Nanobody design against PTS sugar transporter subunit IIA

Target, PTS sugar transporter subunit IIA from an unclassified Gemella: MIVDILKVNKTENIEGVYREVADYLHTNKILADKCVFFEELKHREELGSIKIYDDVYLPHILSENILKNIILRVDGYREKVLFILIGNADEEVRSKIFRIITKLLDRNFIEELFRYSKQEFEEKIKII

Starting nanobody, numbered sequentially along the chain: QVKLQESGGGLVQPGGSLRLSCASSVPIFSINTMGWYRQAPGKQRELVAGITSDGSTNYADSVKGRFTISRDDAKNTVFLQMNSLTTEDTAVYYCNAWTLRNFNINFYWGQGTQVTVSS

Folding the sequences together gives this model.
Amino acid sequence: MIVDILKVNKTENIEGVYREVADYLHTNKILADKCVFFEELKHREELGSIKIYDDVYLPHILSENILKNIILRVDGYREKVLFILIGNADEEVRSKIFRIITKLLDRNFIEELFRYSKQEFEEKIKII
Amino acid sequence: QVKLQESGGGLVQPGGSLRLSCASSVPIFSINTMGWYRQAPGKQRELVAGITSDGSTNYADSVKGRFTISRDDAKNTVFLQMNSLTTEDTAVYYCNAWTLRNFNINFYWGQGTQVTVSS
Repeated sequence: MIVDILKVNKTENIEGVYREVADYLHTNKILADKCVFFEELKHREELGSIKIYDDVYLPHILSENILKNIILRVDGYREKVLFILIGNADEEVRSKIFRIITKLLDRNFIEELFRYSKQEFEEKIKII
Repeated sequence: QVKLQESGGGLVQPGGSLRLSCASSVPIFSINTMGWYRQAPGKQRELVAGITSDGSTNYADSVKGRFTISRDDAKNTVFLQMNSLTTEDTAVYYCNAWTLRNFNINFYWGQGTQVTVSS
């Protein structure tokens, strides 16, 4: 599972964040098709809110369009955004995601998670 | 859509007890995890206690041994029994539920109930 951080620039809304993320993931061969990605995000949002809190977004997809499993923290946006993108969800991955979601409900954990350096962020996700 | 309604908050003396209820608009056996969170003035919302659909529980260190989370599937309700209350427990208490369906993760919050511990 890849654990990474993307700093976005001058992004006014969540759709702009999605575009920068899609470009990044596609360029790095993590995402097969950007248009499918946007459709999948839209479909997910039609099924209910992706917000944990009013200022914390958790966009998440399980799809063959995701070539490598990734947890991506977004820096540089006014609100906190954490992507969970899964292409292959074996039992170990499903169990890890369950534990991560449980911790994300604690606001103090979210605040710490978004203060970490990349190395600290990777280590914290790894030990969950 | 899951709707959650808290009740049972109020004013209580230090050392006293309160029992909070969170009624769900849907069968709670269909919800992966329900929990209680609290937010004191000027502080972040924090976990108090959680309970999974299989009955497993977890607690914040600050409430272990004093608080007990439980569920009643027939009433679609989760409870928080709060004993040995101190002024540090004063907060708005929120019920939360989250579901995982075909990798669709949804979060639901109640409106909150005030608990005030004061002599």

All structures here are computed, and each change in binding is a prediction model's assessment of the variant's interface, not a measurement.

Round 1. Swapping binder threonine 52 to valine and isoleucine 105 to arginine ranks far worse than the starting design, which remains the incumbent. Thr52 in CDR2 only grazes target Phe98, whereas Ile105 in CDR3 rests against target His60 and Ile101 and hydrogen-bonds through its backbone to Arg44 and His60. The variant has no reliable pose. A long, charged side chain in this partly hydrophobic site is the likelier cause, though neither swap is tested alone.

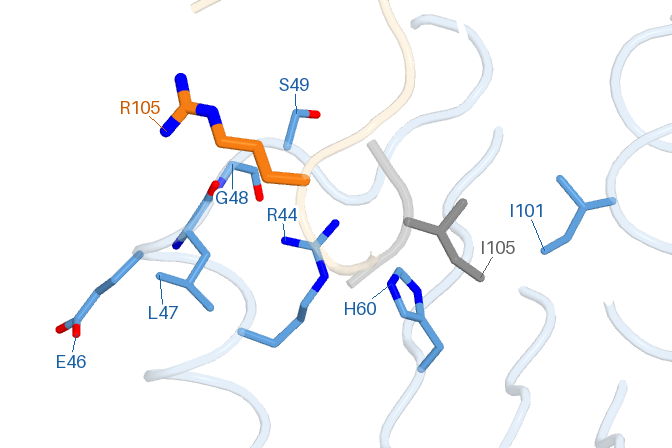
Isoleucine 105 to arginine, laid onto the earlier pose near target Arg44, His60 and Ile101, with the old side chain gray, the new one orange and target residues blue. Throughout, dashed lines are the polar contacts of just the one model drawn; the text follows the consensus of the predictions, so the two can differ.

Round 2. Changing binder serine 53 to proline and leucine 100 to methionine ranks better, and this design becomes the incumbent. Position 53 in CDR2 makes no lasting target contact before or after. In CDR3, Met100 just reaches target Ile97, where leucine had no consistent partner. Proline may stiffen its loop and methionine may offer a more flexible reach, but so faint a contact explains little.

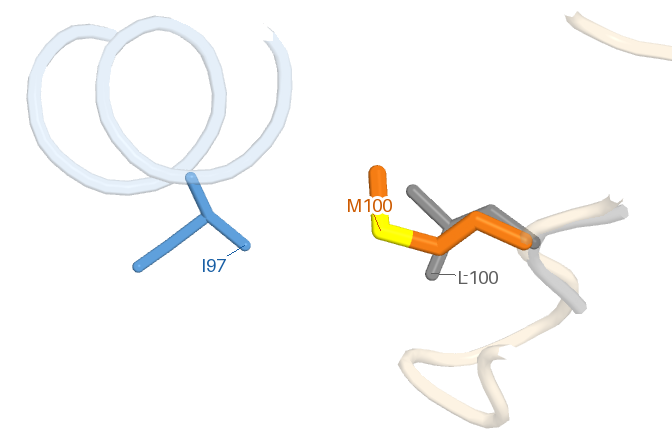
Leucine 100 to methionine, beside target Ile97.

Round 3. The calculation strongly disfavors binder asparagine 96 to isoleucine with phenylalanine 103 to tyrosine, and both are dropped. In the incumbent's CDR3, Asn96 lies against target Leu105, while Phe103 sits among target His60, Ile61, Leu62, Ile84, Ile86 and Ile97. No dependable pose emerges for the variant. That largely hydrophobic pocket between strands and a helix may have no room or partner for a hydroxyl, although Ile96 could share the blame.

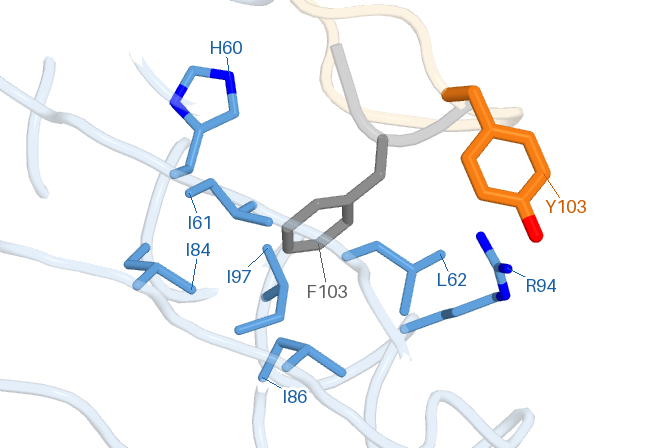
Phenylalanine 103 to tyrosine, laid onto the earlier pose among target His60, Leu62, Ile84, Ile86 and Ile97.

Round 4. Binder phenylalanine 107 to leucine, on its own, ranks worse and is not kept. This CDR3 ring spans target Ile52, Leu58, Ile101 and Leu105. Leucine reaches only Ile52 and Leu105, and binder Trp109 also loses its packing against target Tyr53. Hydrophobicity alone seems insufficient here, with the smaller side chain covering less of the patch.

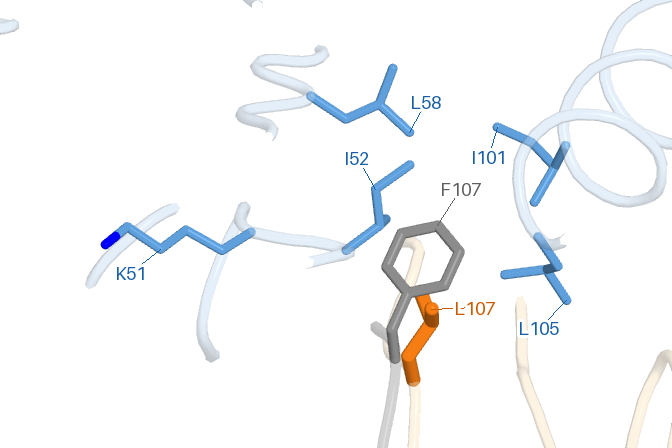
Phenylalanine 107 to leucine, with target Ile52, Leu58, Ile101 and Leu105.

Round 5. With binder tryptophan 98 to valine and phenylalanine 107 to glutamine, the design ranks far worse, so the incumbent stands. Trp98 in CDR3 covers target Phe98, Ile101 and Leu105, of which valine retains only Leu105. Gln107 touches just target Ile52 and hydrogen-bonds to its backbone. The framework's Arg45 loses its backbone bond to target Arg107. Binder Tyr37 gains a bond to the backbone of target Leu105 and binder Met100 meets target Phe98, but these apparently cannot replace two aromatic side chains.

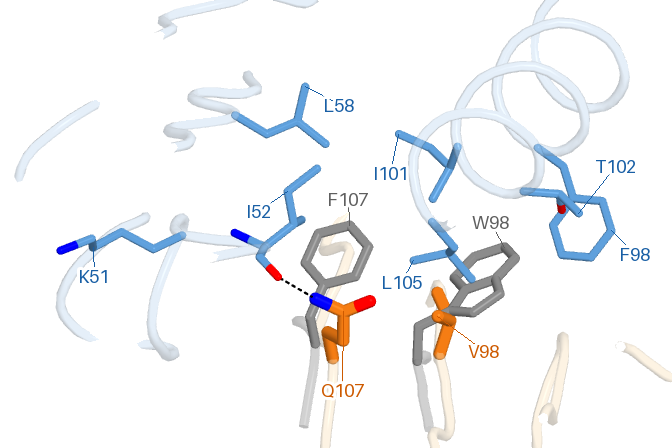
Tryptophan 98 to valine and phenylalanine 107 to glutamine, with target Ile52, Phe98, Ile101 and Leu105.

Round 6. Binder asparagine 104 to aspartate together with asparagine 106 to threonine is disfavored and set aside. Both CDR3 positions face target Arg44. Asp104 keeps the packing against it and adds a salt bridge, while Thr106 preserves a hydrogen bond to it. The contacts do not explain the decline, though the cost of stripping water from a charged group can cancel the benefit of a salt bridge.

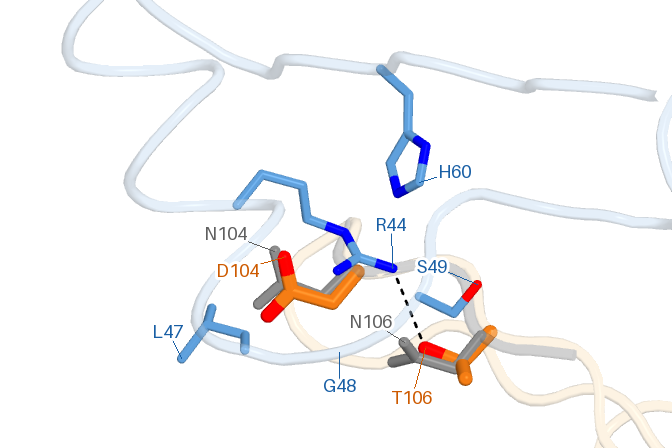
Asparagine 104 to aspartate and asparagine 106 to threonine, near target Arg44 and Leu47.

Round 7. Taking binder asparagine 104 to glycine and phenylalanine 107 to histidine ranks far worse, and neither is retained. The variant cannot be placed on the target with confidence. Glycine removes the side chain that leaned on target Arg44 and may loosen CDR3, while histidine brings a smaller, polar ring to the hydrophobic patch around target Ile52. Either could contribute.

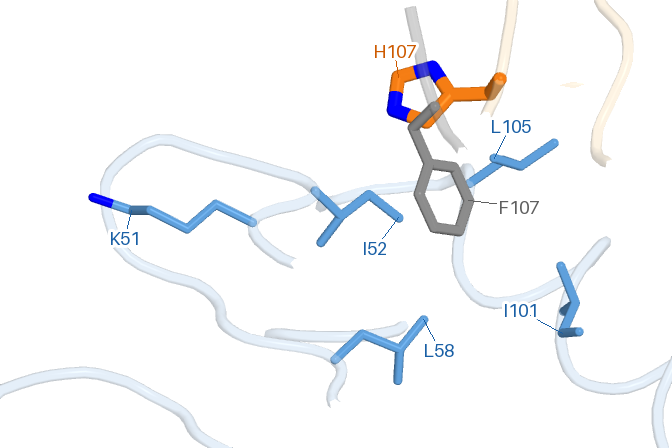
Phenylalanine 107 to histidine, with target Ile52, Leu58, Ile101 and Leu105.

Round 8. The single swap of binder phenylalanine 107 to tyrosine ranks worse, leaving the incumbent in place. Tyrosine still meets target Ile52, Ile101 and Leu105 and adds a hydrogen bond to the backbone of Ile101, but contact with Leu58 disappears. Accommodating the hydroxyl probably moves the ring off its best fit, at a cost the new bond does not repay.

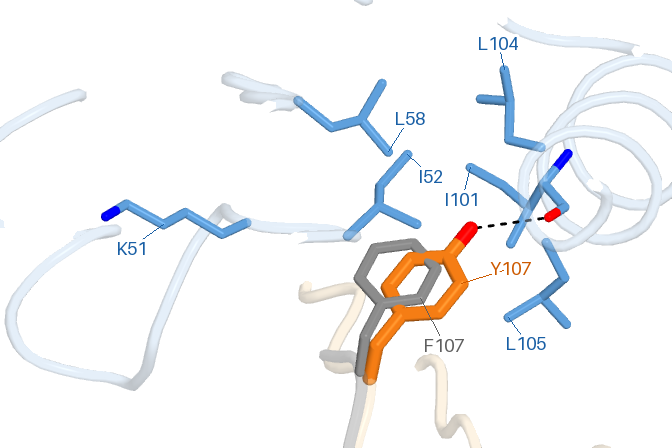
Phenylalanine 107 to tyrosine, with target Ile52, Leu58, Ile101 and Leu105.

Round 9. Binder isoleucine 105 to phenylalanine, paired with phenylalanine 107 to histidine, is heavily disfavored and discarded. Phe105 keeps isoleucine's contacts and extends to target Ile97. His107, however, holds only target Ile52, by packing and a backbone bond. Binder Thr33 and Tyr37 pick up contacts with target Leu105, and Tyr37 with target Tyr53, while binder Arg45 loses its bond to target Arg107. The resemblance to round 5 suggests that a polar residue at 107 is the main problem.

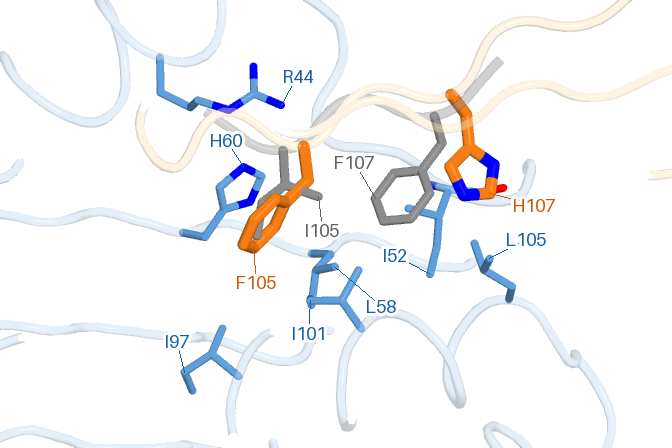
Isoleucine 105 to phenylalanine and phenylalanine 107 to histidine, with target Ile52, His60, Ile97 and Ile101.

Round 10. The combination of binder asparagine 104 to glutamine and isoleucine 105 to tyrosine ranks worse and goes no further. The longer Gln104 leaves target Arg44 for target Leu47. Tyr105 retains the backbone bonds and the packing against target His60 and Ile101, and adds Ile97. Losing the Arg44 packing or crowding the site could account for the result, but the two swaps cannot be separated.

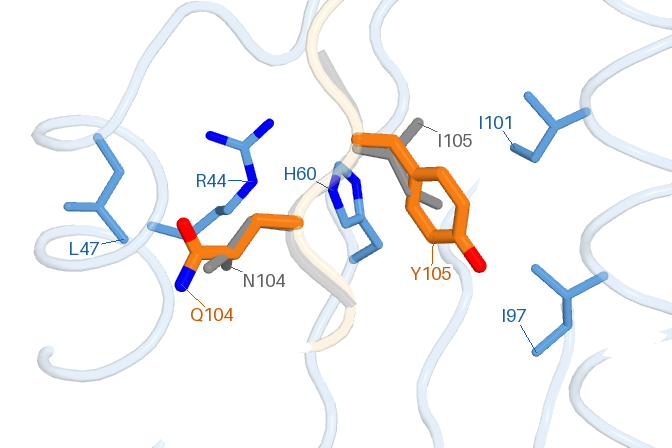
Asparagine 104 to glutamine and isoleucine 105 to tyrosine, with target Arg44, Leu47, His60 and Ile97.

Round 11. The calculation favors binder threonine 33 to serine with asparagine 106 to lysine, making this the new incumbent. Position 33 in CDR1 skims target Phe98 with either side chain. Lys106 gives up the hydrogen bond to target Arg44 for one to the backbone of target Leu47. Elsewhere, the binder's own Leu47 forms a backbone bond to target Asp106, and binder Thr52 settles against target Phe98. The gain may come from this wider adjustment rather than from either side chain alone.

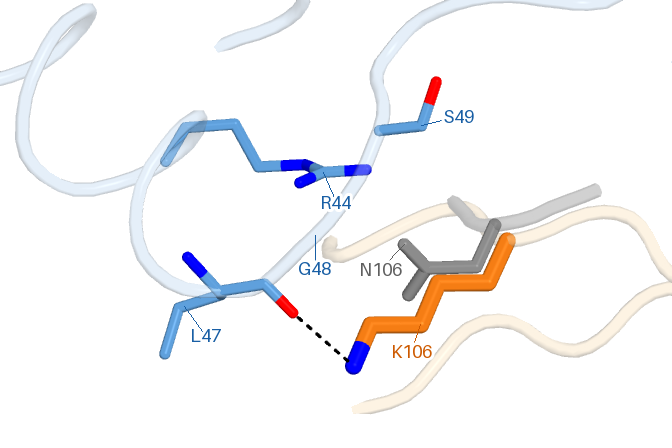
Asparagine 106 to lysine, near target Arg44, Leu47 and Gly48.

Round 12. Swapping binder isoleucine 105 to valine and phenylalanine 107 to serine ranks far worse, and the incumbent is unchanged. The prediction yields no trustworthy pose. Both original side chains press on target Ile101, with Ile105 also covering His60 and Phe107 covering Ile52, Leu58 and Leu105. Shrinking them together presumably removes too much of the interface's hydrophobic center.

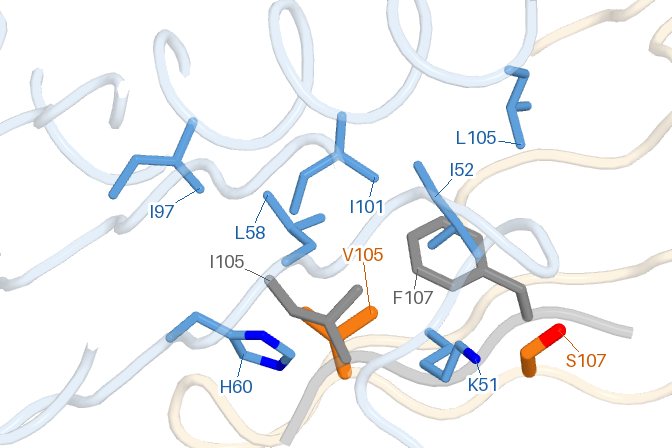
Isoleucine 105 to valine and phenylalanine 107 to serine, with target Ile52, His60, Ile101 and Leu105.

Round 13. Three binder swaps, isoleucine 28 to leucine, asparagine 32 to leucine and methionine 100 to phenylalanine, together rank far worse and are rejected. In CDR1, position 28 has no regular target contact either way, and Leu32 loses asparagine's light touch on target Phe98. Phe100 lies against target Arg94 and Ile97, making more contact than methionine did. These changes do not account for so large a drop, which might instead reflect altered loop shape.

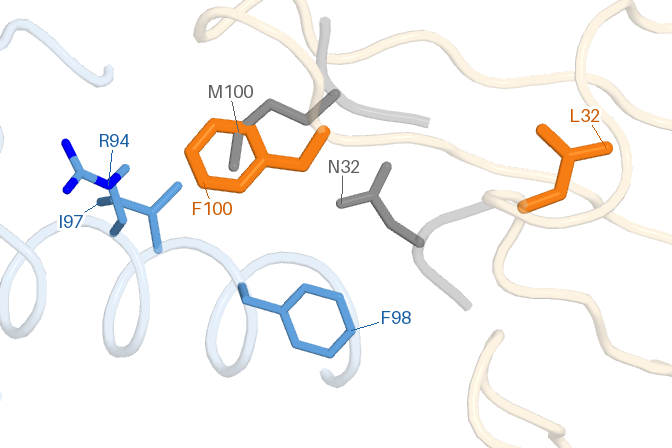
Asparagine 32 to leucine and methionine 100 to phenylalanine, with target Arg94, Ile97 and Phe98.

Round 14. Binder asparagine 104 to alanine ranks better and is carried forward. Alanine still packs against target Arg44, and the framework's Trp109 gains contact with target Leu105. As the only swap, it shows that the model does not need the amide here. A methyl group may let CDR3 seat more comfortably, consistent with the poorer designs carrying aspartate, glutamine or glycine, although each of those had a second swap.

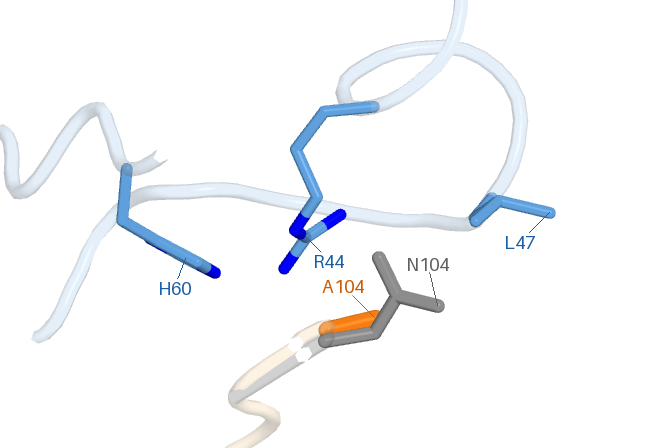
Asparagine 104 to alanine, with target Arg44, Leu47 and His60.

Round 15. Alone, binder isoleucine 31 to threonine is strongly disfavored, and the incumbent stays. Neither side chain at this CDR1 position makes sustained contact with the target, but CDR3 changes. Binder Asn96, Lys106 and Phe107 lose their packing against target Leu105, Leu47 and Leu58, respectively, while binder Met100 moves closer to target Ile97. The effect looks indirect, perhaps passing through the way these loops support each other in this particular design.

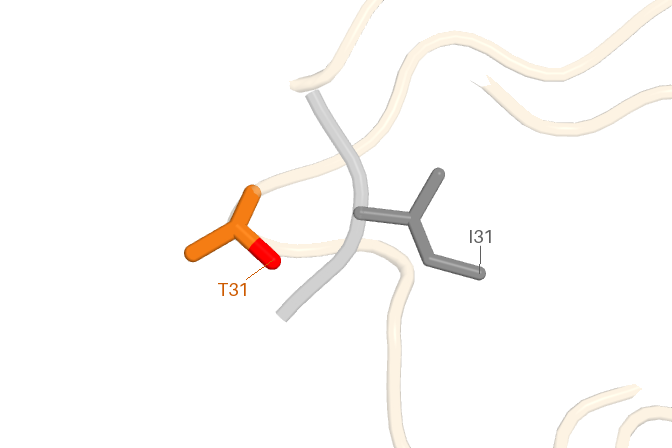
Isoleucine 31 to threonine, with no target residue near enough to draw.

Round 16. Combining binder isoleucine 31 to threonine, asparagine 32 to isoleucine and threonine 52 to isoleucine ranks better, and all three enter the incumbent. Thr31 now brushes target Phe98, while Ile32 has no steady partner. Binder Ile52 reaches beyond target Phe98 to Ser95 and Arg99 along the same helix. Binder Ser33 gains packing on Phe98, and binder Tyr37 and Leu47 engage target Thr102. In exchange, binder Asn96 and Trp98 leave target Leu105, and Lys106 loses its bond to target Leu47. The larger hydrophobic side chain at 52 is a plausible contributor, though it is not isolated. The effect of Thr31 evidently depends on the swaps that accompany it.

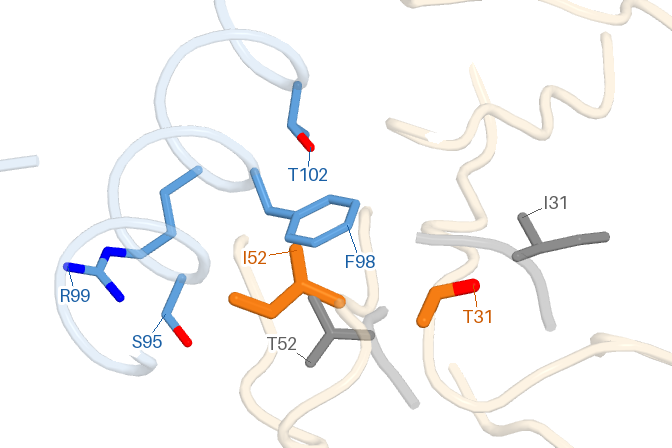
Threonine 52 to isoleucine and isoleucine 31 to threonine, with the old binder laid onto the new pose beside target Ser95, Phe98, Arg99 and Thr102.

Round 17. Binder proline 53 to glutamate, asparagine 58 to serine and phenylalanine 107 to methionine rank far worse as a set and are not adopted. In CDR2, Pro53 has by now come to rest on target Phe98, which glutamate scarcely reaches, and Ser58 loses a faint contact with target Lys103. Met107 keeps target Ile52 but trades Ile101 and Leu105 for Tyr53. The pose shifts, with some contacts forming while binder Ser33, Tyr37 and Gln44 lose theirs to target Phe98, Thr102 and Arg107, respectively. Weakening the helix contacts at both 53 and 107 may be what displaces the binder.

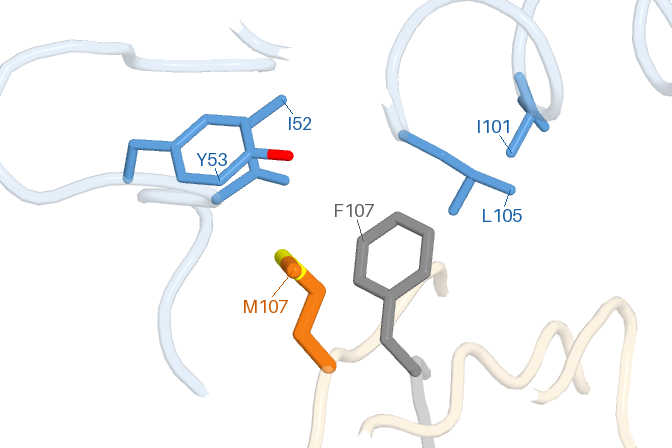
Phenylalanine 107 to methionine, with target Ile52, Tyr53, Ile101 and Leu105.

Round 18. The calculation sharply disfavors binder serine 33 to glutamate with phenylalanine 107 to tryptophan, so the incumbent holds. Glu33 exchanges packing on target Phe98 for a hydrogen bond to target Thr102. Trp107 touches target Ile52 and Leu58 but leaves Ile101 and Leu105. Binder Ile32, Trp98 and Lys106 gain packing, yet the framework's Tyr37 and Leu47 lose their links to target Thr102, and Leu47 its bond to target Asp106. An oversized ring, a charge beside a hydrophobic surface, or both may be unseating the framework.

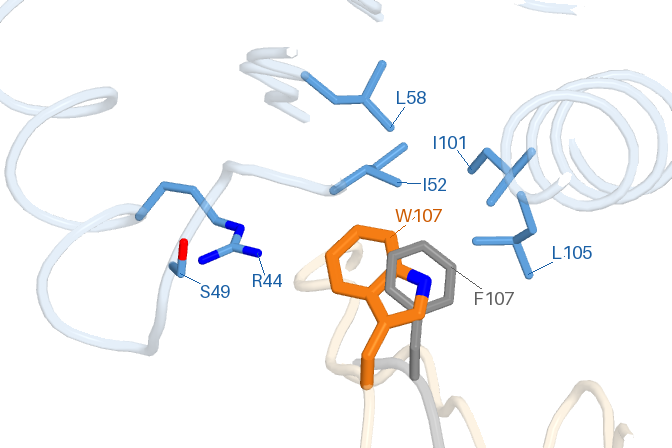
Phenylalanine 107 to tryptophan, with target Ile52, Leu58, Ile101 and Leu105.

The best design is the incumbent from round 16. It carries Thr31, Ile32, Ser33, Ile52, Pro53, Met100, Ala104 and Lys106, ranks far better than the start and has a confidently predicted interface.

Final sequence: QVKLQESGGGLVQPGGSLRLSCASSVPIFSTISMGWYRQAPGKQRELVAGIIPDGSTNYADSVKGRFTISRDDAKNTVFLQMNSLTTEDTAVYYCNAWTMRNFAIKFYWGQGTQVTVSS

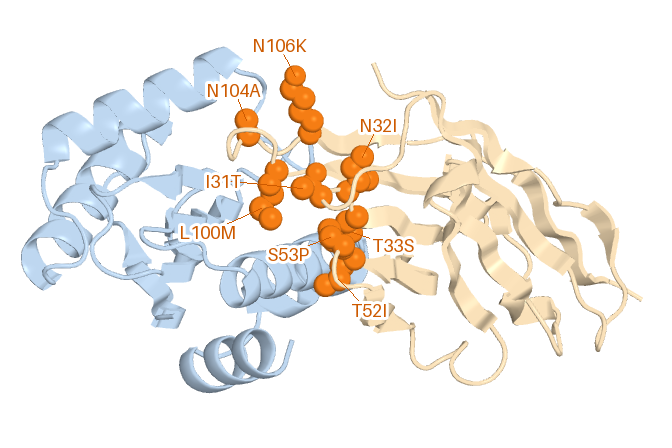
The whole final complex, with the target pale blue, the binder pale orange and side chains that differ from the start as orange spheres.

Against this target, the predictions favor a hydrophobic CDR3 of closely matched shape. Binder Phe103 fills the pocket formed by target His60, Ile61, Leu62, Ile86 and Ile97. Binder Ile105 packs on target His60 and Ile101 and bonds through its backbone to His60, while binder Trp98 covers target Phe98 and Ile101. The evidence is strongest for binder Phe107, against target Ile52, Ile101 and Leu105. Every design that replaces it ranks lower, including the lone swaps to leucine and tyrosine.

Around this core, the calculation favors a small alanine at binder position 104, beside target Arg44 and Leu47. With less certainty, since they arrive alongside other swaps, it favors binder Ser33, Ile52, Pro53 and Met100 along the target helix bearing Phe98. The framework contributes too, with binder Tyr37, Gln44, Arg45, Leu47 and Trp109 meeting the target between Thr102 and Arg107. Binder Glu46 remains near the like-charged target Asp106, a possible liability that no round tests.

The predictions argue against shrinking the core side chains, making them polar or charged, or giving up their packing for an extra hydrogen bond. They also suggest judging CDR1 swaps in context, since a residue with almost no target contact can still change how the whole interface ranks.